# Fitting a minibinder to the helical face of a DUF3883 protein

A protein surface that mixes aromatic and aliphatic side chains with polar groups poses a problem of chemical bookkeeping. A binder gains by covering greasy surface, but it pays for every polar group it strips of water and every side chain it crowds. Here that surface was a largely helical face of a DUF3883 domain-containing protein from Hyphomicrobiales, and the binder was a 78-residue minibinder.

Target sequence: MPLREQGVVDAIEAWLNADGFSEINAIKAGARGYDIAAKRDDTGERWLIEAKGGAYSDADTSNDAWSRTGAAFLMTAGWRFQENIPGERVAIGIPSSRWFNVHIDRIKPALKYLGISVFQVNDDGSVAFTENRPRTD

Starting binder sequence: EEEEEEEEEEEAEEDEGLSDEELKEKIKKALKELEKAFEEKGIKNRSPLKAIKELAKEFEDKKQVLYTLRMFLAGVLQ

In silico complex, binder last:
Amino acid sequence: MPLREQGVVDAIEAWLNADGFSEINAIKAGARGYDIAAKRDDTGERWLIEAKGGAYSDADTSNDAWSRTGAAFLMTAGWRFQENIPGERVAIGIPSSRWFNVHIDRIKPALKYLGISVFQVNDDGSVAFTENRPRTD
Amino acid sequence: EEEEEEEEEEEAEEDEGLSDEELKEKIKKALKELEKAFEEKGIKNRSPLKAIKELAKEFEDKKQVLYTLRMFLAGVLQ
């Protein structure tokens, strides 16, 4: 069973607090799901994170992971290409589970090109962070 | 589990046999579907479409572009 979204959010918040981020704000879901905003202290950059978790069920399905990864990818791409908010960094947060990892790996070239970073959260709450910096003009 | 992965892989293998012109047509169709889904869901912020268009301009591998479009569509329809 992949972590549910709240578990993903909680792990990322803990990681951010331990790794030089401040002004951390985890926005709990209304209609849109969870968002985390933070500032990276050494660069001053704002970070916006869209987290997804697994459905509450006994099955870890490829189609569920596909749809949830897609929603996070869509949202972060939207933030990344907003013209009036320069300098923000964006990332997807997902459980580090079989099908989430398959789907994130398939879009890795696109994520790198678009400058969308990834947080992958293990079942024990540890975090793997892949930073994809936006391309410079 | 395997059934859903097989369905997704079957679709990808069909795309493997397509010419560049056939892939471009499927990309155009997928874009229209994504735009329609944005309209039907009332999504006003169209910046994700800009990301797709940037990817489409820079990537030689049109299958990656089509795969991304299908992921975005799945995300909109979720």

The binder met the target mainly through its third and fourth helices. Each trial placed one mutation in the parent sequence, meaning the best design up to that point. All structures and binding effects came from computation, not from measurement.

## Trial 1: Q64L

Q64, in binder helix 4, made a hydrogen bond to the backbone of target R106. Q64L, when placed in the parent sequence, shifted predicted binding favorably and was carried forward.

Leucine gave up the hydrogen bond and rested against target A110, while binder S47 gained contact with target Q82, including a backbone hydrogen bond. Covering nonpolar surface was plausibly worth more than a polar interaction that water could also supply.

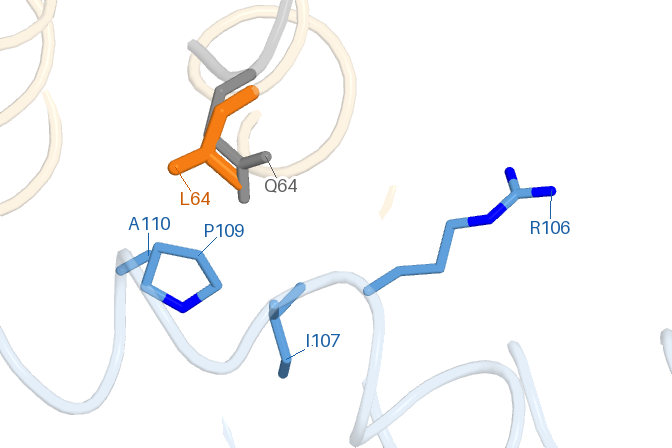
Q64L is shown with target R106, I107, P109 and A110, with the old side chain in gray, the new one in orange and target residues in blue. Here and below, any dashes link polar atoms that lie close in one sampled model; the text goes by what most predictions agree on, which may be fewer bonds.

## Trial 2: F72Y

F72Y added a hydroxyl to a helix 4 ring that lay against target F73, L74 and A77. Per the model, the mutation probably impaired recognition of the target severely, and F72 stayed.

Tyrosine still reached F73 and L74 but not A77, and binder helix 3 lost contacts with target F81 and L114. A hydroxyl needs both room and a hydrogen-bonding partner, and this nonpolar patch may have offered neither.

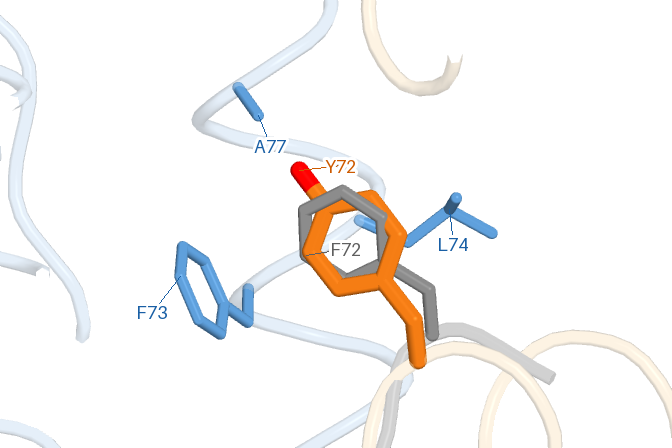
F72Y is shown with target F73, L74 and A77.

## Trial 3: A74E

Binder A74, in helix 4, touched target W66 and S67. The A74E variant was predicted to bind less strongly and was set aside.

Glutamate kept both neighbors. Elsewhere, binder L64 gained target I107, but binder A51 and L55 lost target L114, and the hydrogen bond to target Q82 disappeared. A longer, charged side chain beside the tryptophan may have disturbed how the binder sat.

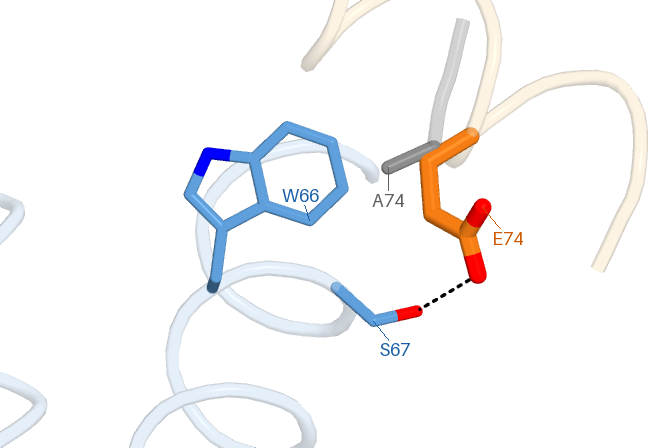
A74E is shown with target W66 and S67.

## Trial 4: E58I

E58, in binder helix 3, leaned against target Y113, and E58I replaced it with a branched hydrocarbon. What the mutation did to predicted binding was weaken it greatly, so the parent sequence stood.

Isoleucine also touched Y113. Binder E8 gained a hydrogen bond to target S62, while binder L64 lost target A110. Isoleucine branches at its beta carbon, next to the backbone, and that bulk may have fitted poorly at this helical position.

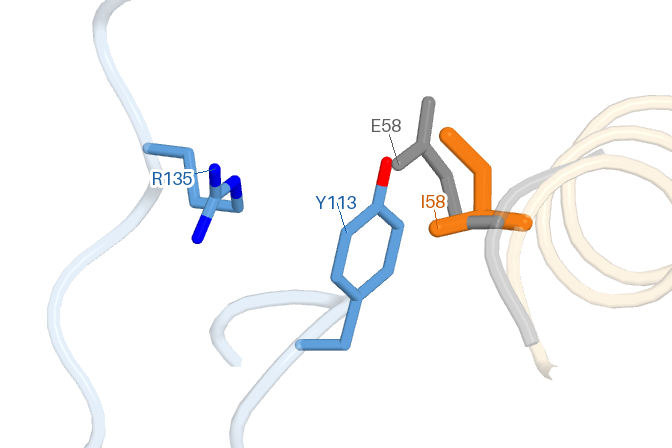
E58I is shown with target Y113 and R135.

## Trial 5: E58V

E58V exchanged the same glutamate beside target Y113 for valine, one carbon smaller than isoleucine. Its computed effect on binding was unfavorable, and it was not kept.

Valine maintained the Y113 contact and binder E54 joined it there, but binder S47 let go of target Q82. Valine is also beta-branched, which suggested a shared problem of shape. Placing a greasy residue beside an aromatic ring did not guarantee a gain.

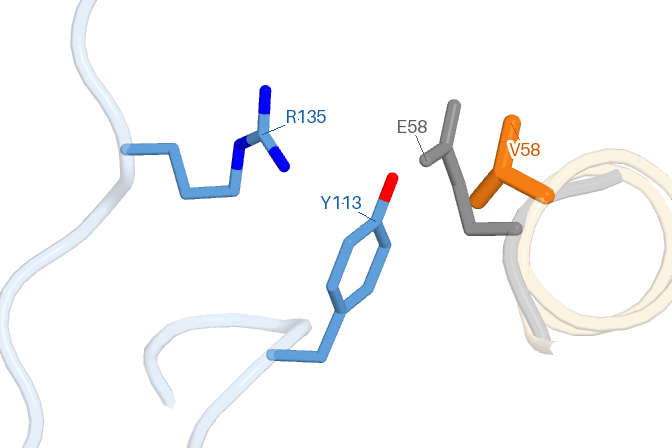
E58V is shown with target Y113 and R135.

## Trial 6: A74F

A74F put an aromatic ring where the binder's methyl group had met target W66 and S67. Upon this mutation, the complex was predicted to form far less readily, and alanine was retained.

Phenylalanine touched the same pair. Binder E5 reached target W99 and binder Q78 hydrogen-bonded to target S67, but binder L55 lost target L114. Since both a charged and an aromatic replacement fared poorly, limited space was the likeliest common cause.

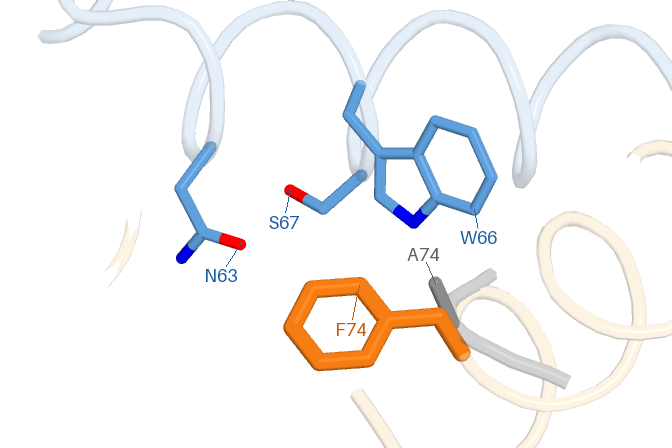
A74F is shown with target N63, W66 and S67.

## Trial 7: G75A

G75, in binder helix 4, only grazed target S67, G70, A71 and L74. Introduced into the parent sequence, G75A shifted modelled binding favorably, and it was carried forward alongside Q64L.

The new methyl group settled against target L74, which binder F38 no longer touched. Binder S47 moved its hydrogen bond from the backbone of target Q82 to that of G78. Binder Y67 gained a hydrogen bond to target W66 and binder L64 reached target I107, although binder A51 lost target L114. Alanine probably filled a small gap, and it may also have steadied the helix, since flexible glycine is costly to hold in helical shape.

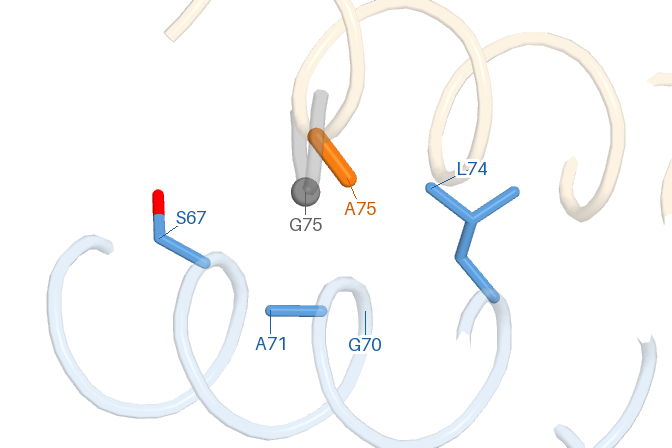
G75A is shown with target S67, G70, A71 and L74.

## Trial 8: L64V

Binder L64 now lay against target I107, P109 and A110, and L64V shortened it. According to the model, this probably left recognition of the target intact. The parent sequence kept leucine.

Valine only brushed target R106 and A110, but binder F59 picked up A110 and binder E54 reached target Y113. These gains may have compensated, suggesting that leucine's full reach was not essential.

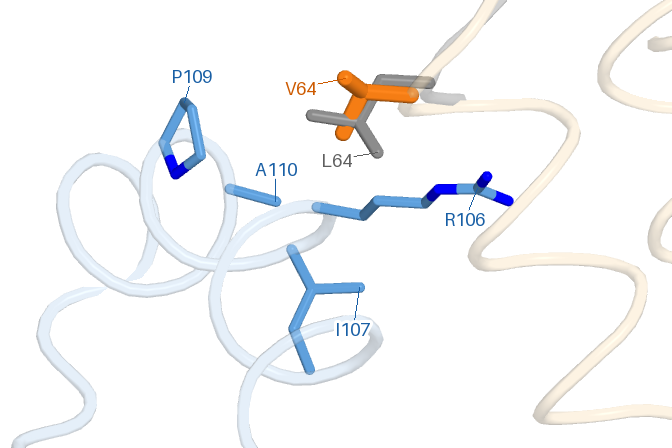
L64V is shown with target R106, I107, P109 and A110.

## Trial 9: E58H

E58H replaced the binder glutamate next to target Y113 with a polar ring. The variant was predicted to bind about as strongly as the parent sequence and was not adopted.

Histidine made little contact with Y113, and no other contacts changed. Neither the negative charge nor close contact with the tyrosine appeared to matter much at this position.

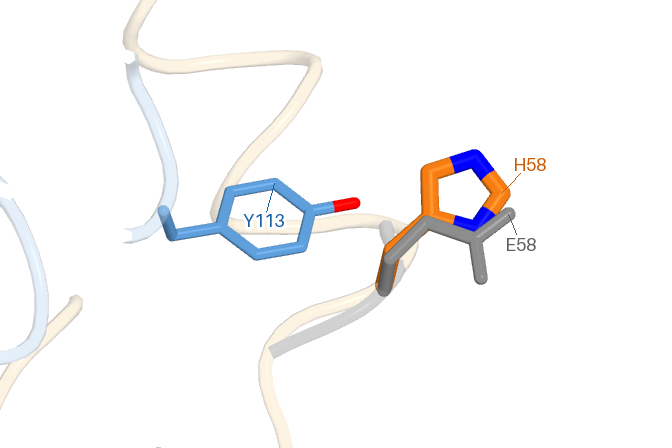
E58H is shown with target Y113.

## Trial 10: E58F

E58F put a large nonpolar ring in place of that glutamate, again beside target Y113. Its computed effect was to leave binding about as it was, and E58 remained.

Phenylalanine scarcely met Y113, although binder E54 gained contact and a hydrogen bond with it. Because this residue was tolerated, size or hydrophobicity alone seemed unlikely to explain the isoleucine and valine results, though those came from an earlier parent sequence.

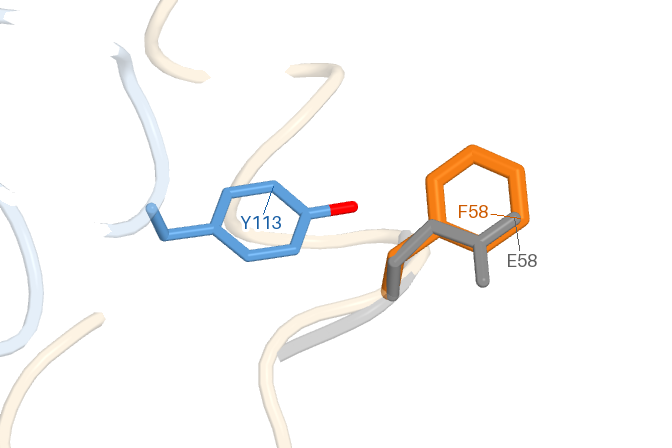
E58F is shown with target Y113.

## Trial 11: L55E

L55, in binder helix 3, nestled among target A110, Y113 and L114, and L55E introduced a charge there. The predicted effect on binding was strongly unfavorable, so leucine stayed.

Glutamate touched target F81 and L114, abandoning A110 and Y113. Binder S47 also lost its hydrogen bond to target G78, and binder V76 lost target L74. The likely cost was taking a carboxylate out of water and placing it in largely nonpolar surroundings.

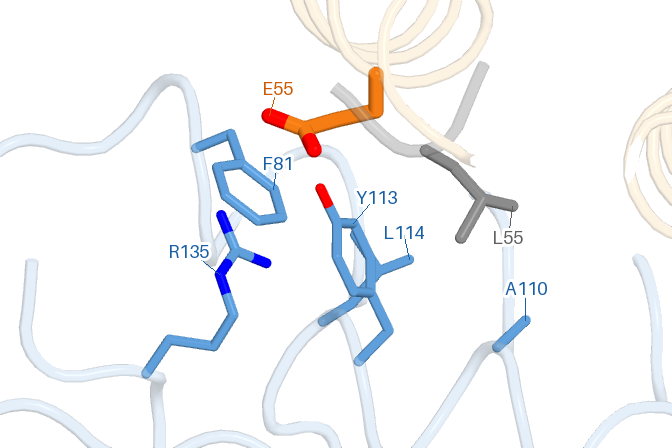
L55E is shown with target F81, A110, Y113, L114 and R135.

## Trial 12: L55F

L55F enlarged the binder side chain facing target A110, Y113 and L114 while keeping it nonpolar. With this mutation, the complex was expected to form less readily, and the parent sequence was unchanged.

Phenylalanine held A110 and Y113 but lost L114, and binder K50 came away from target F81. The penalty was milder than for glutamate, consistent with a site that preferred hydrocarbon but accommodated leucine better than a flat, rigid ring.

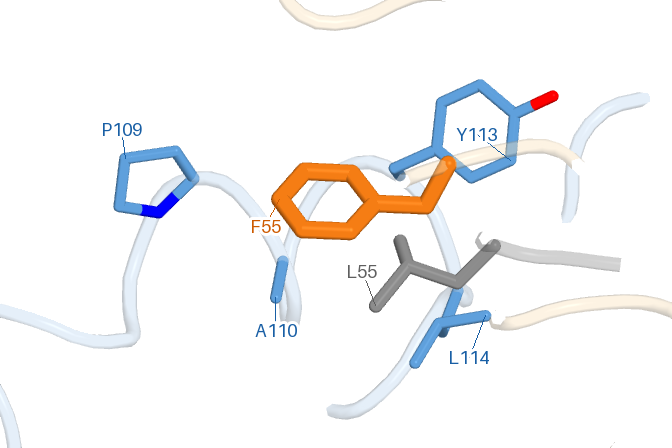
L55F is shown with target P109, A110, Y113 and L114.

## Trial 13: A51G

A51, in binder helix 3, presented its methyl group to target F81. A51G, placed in the parent sequence, left predicted binding about where it was and was not carried forward.

Glycine had only glancing contact with target F81 and L114, and binder E54 also lost F81. Those contacts apparently contributed little. The preference for alanine over glycine at binder position 75 did not extend to every helical position.

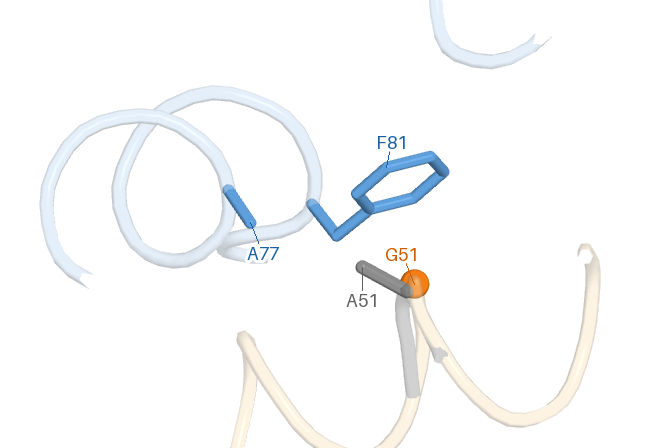
A51G is shown with target A77 and F81.

## Trial 14: E58D

E58D kept the charge of the binder residue touching target Y113 but shortened it by one carbon. Per the model, recognition of the target probably remained intact, and glutamate was retained.

Aspartate hardly reached Y113, with no changes elsewhere. It is a poor helix former, so its acceptance argued against helix propensity as the whole explanation at this position. Beta-branching best separated the penalized replacements from the tolerated ones, although the contacts did not establish why.

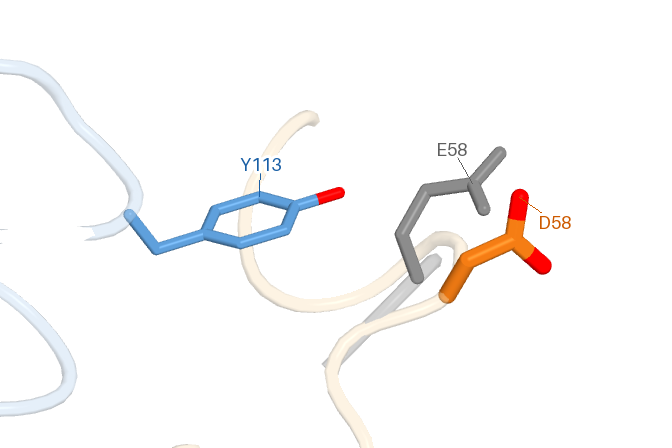
E58D is shown with target Y113.

## Trial 15: Q78H

Q78, in the loop at the binder's C-terminus, hydrogen-bonded to target S67. The Q78H variant was predicted to bind about as strongly, and glutamine stayed.

Histidine found no lasting contact with the target. A hydrogen bond at a chain end often yields little, because it competes with water and restrains a mobile residue, and that may have applied here.

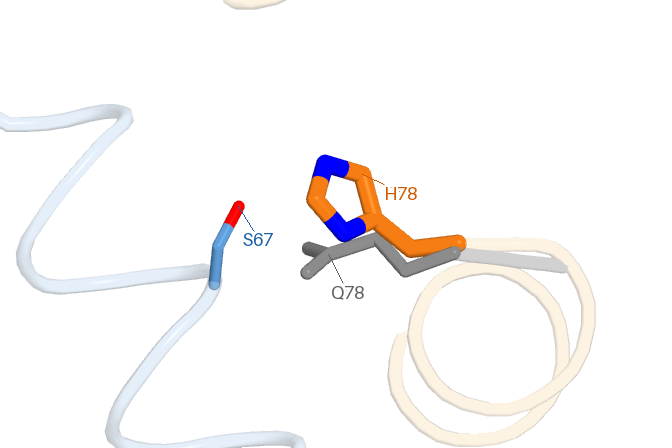
Q78H is shown with target S67.

## Trial 16: F72V

F72V removed the binder ring that spanned target F73, L74 and A77. What this did to modelled binding was weaken it sharply, and it was discarded.

Valine reached only F73. Among other rearrangements, binder A75 shifted from target L74 to G70, binder F38 regained L74, and binder L64 lost target A110. Valine probably left the patch underfilled. Together with the tyrosine result, this suggested a need for both bulk and a nonpolar tip.

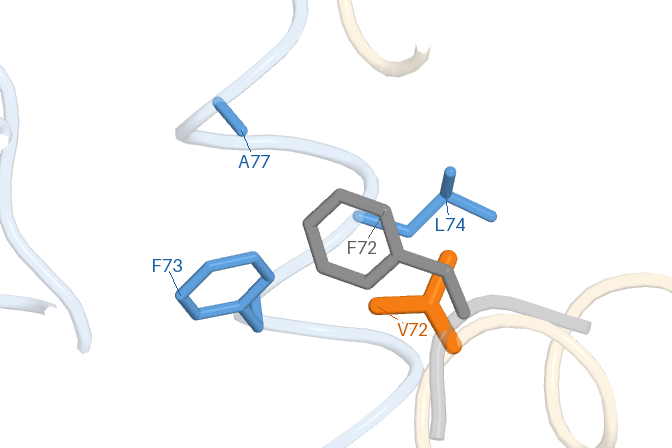
F72V is shown with target F73, L74 and A77.

## Trial 17: F59Y

F59, in the loop between binder helices 3 and 4, rested against target P109 and Y113. The computed effect of F59Y on binding was essentially null, and phenylalanine was kept.

Tyrosine preserved both contacts, while binder K50 gained target E83 and binder A51 gained target L114. The same chemical change had been costly at binder position 72, so the hydroxyl here could perhaps remain in water.

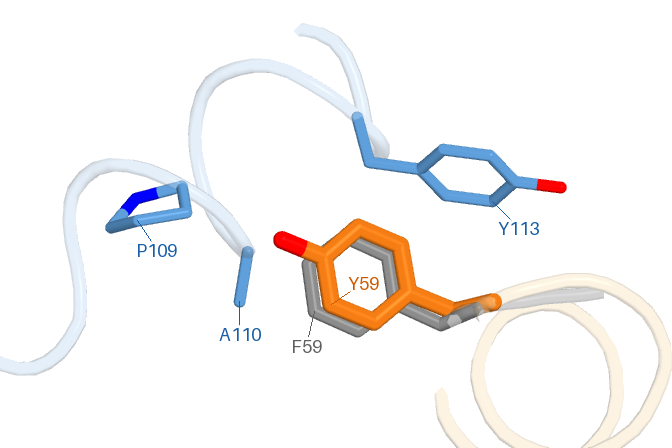
F59Y is shown with target P109, A110 and Y113.

## The resulting design: Q64L and G75A

The best design overall combined Q64L and G75A, both in helix 4. It was predicted to be a far better binder than the starting design, and its interface was modelled with confidence.

Final binder sequence: EEEEEEEEEEEAEEDEGLSDEELKEKIKKALKELEKAFEEKGIKNRSPLKAIKELAKEFEDKKLVLYTLRMFLAAVLQ

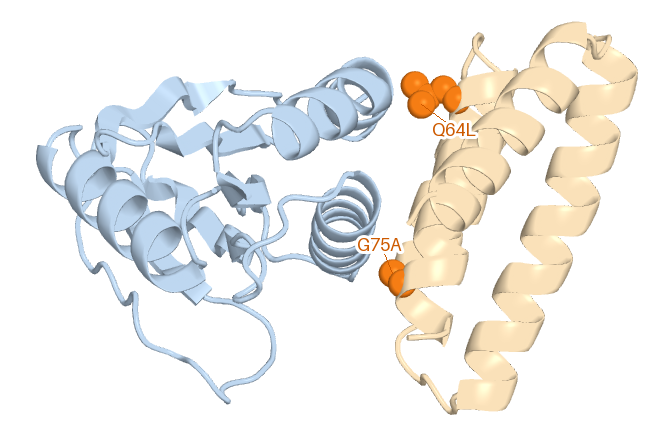
The whole final complex is shown with the target in pale blue, the binder in pale orange and the side chains changed by Q64L and G75A as orange spheres.

## What this target wanted from a binder

The predictions favored a closely fitted nonpolar center. Binder position 72 did best with phenylalanine against target F73, L74 and A77, and position 55 with leucine against target A110, Y113 and L114. Binder position 64 favored an aliphatic residue near target A110, with valine about as good as leucine. Alanine was preferred at binder positions 74 and 75, facing target W66 and L74 respectively. Binder S47, P48, Y67, T68, M71 and V76 also lined the interface, but their preferences went untested.

Binder positions 51, 59 and 78 each tolerated the one replacement tried, and position 58 accepted acidic or aromatic side chains. The predictions argued against a hydroxyl or a much smaller side chain at 72, a carboxylate or a ring at 55, larger residues at 74, and beta-branched residues at 58. They favored modest additions of nonpolar surface where the target appeared to have room for them.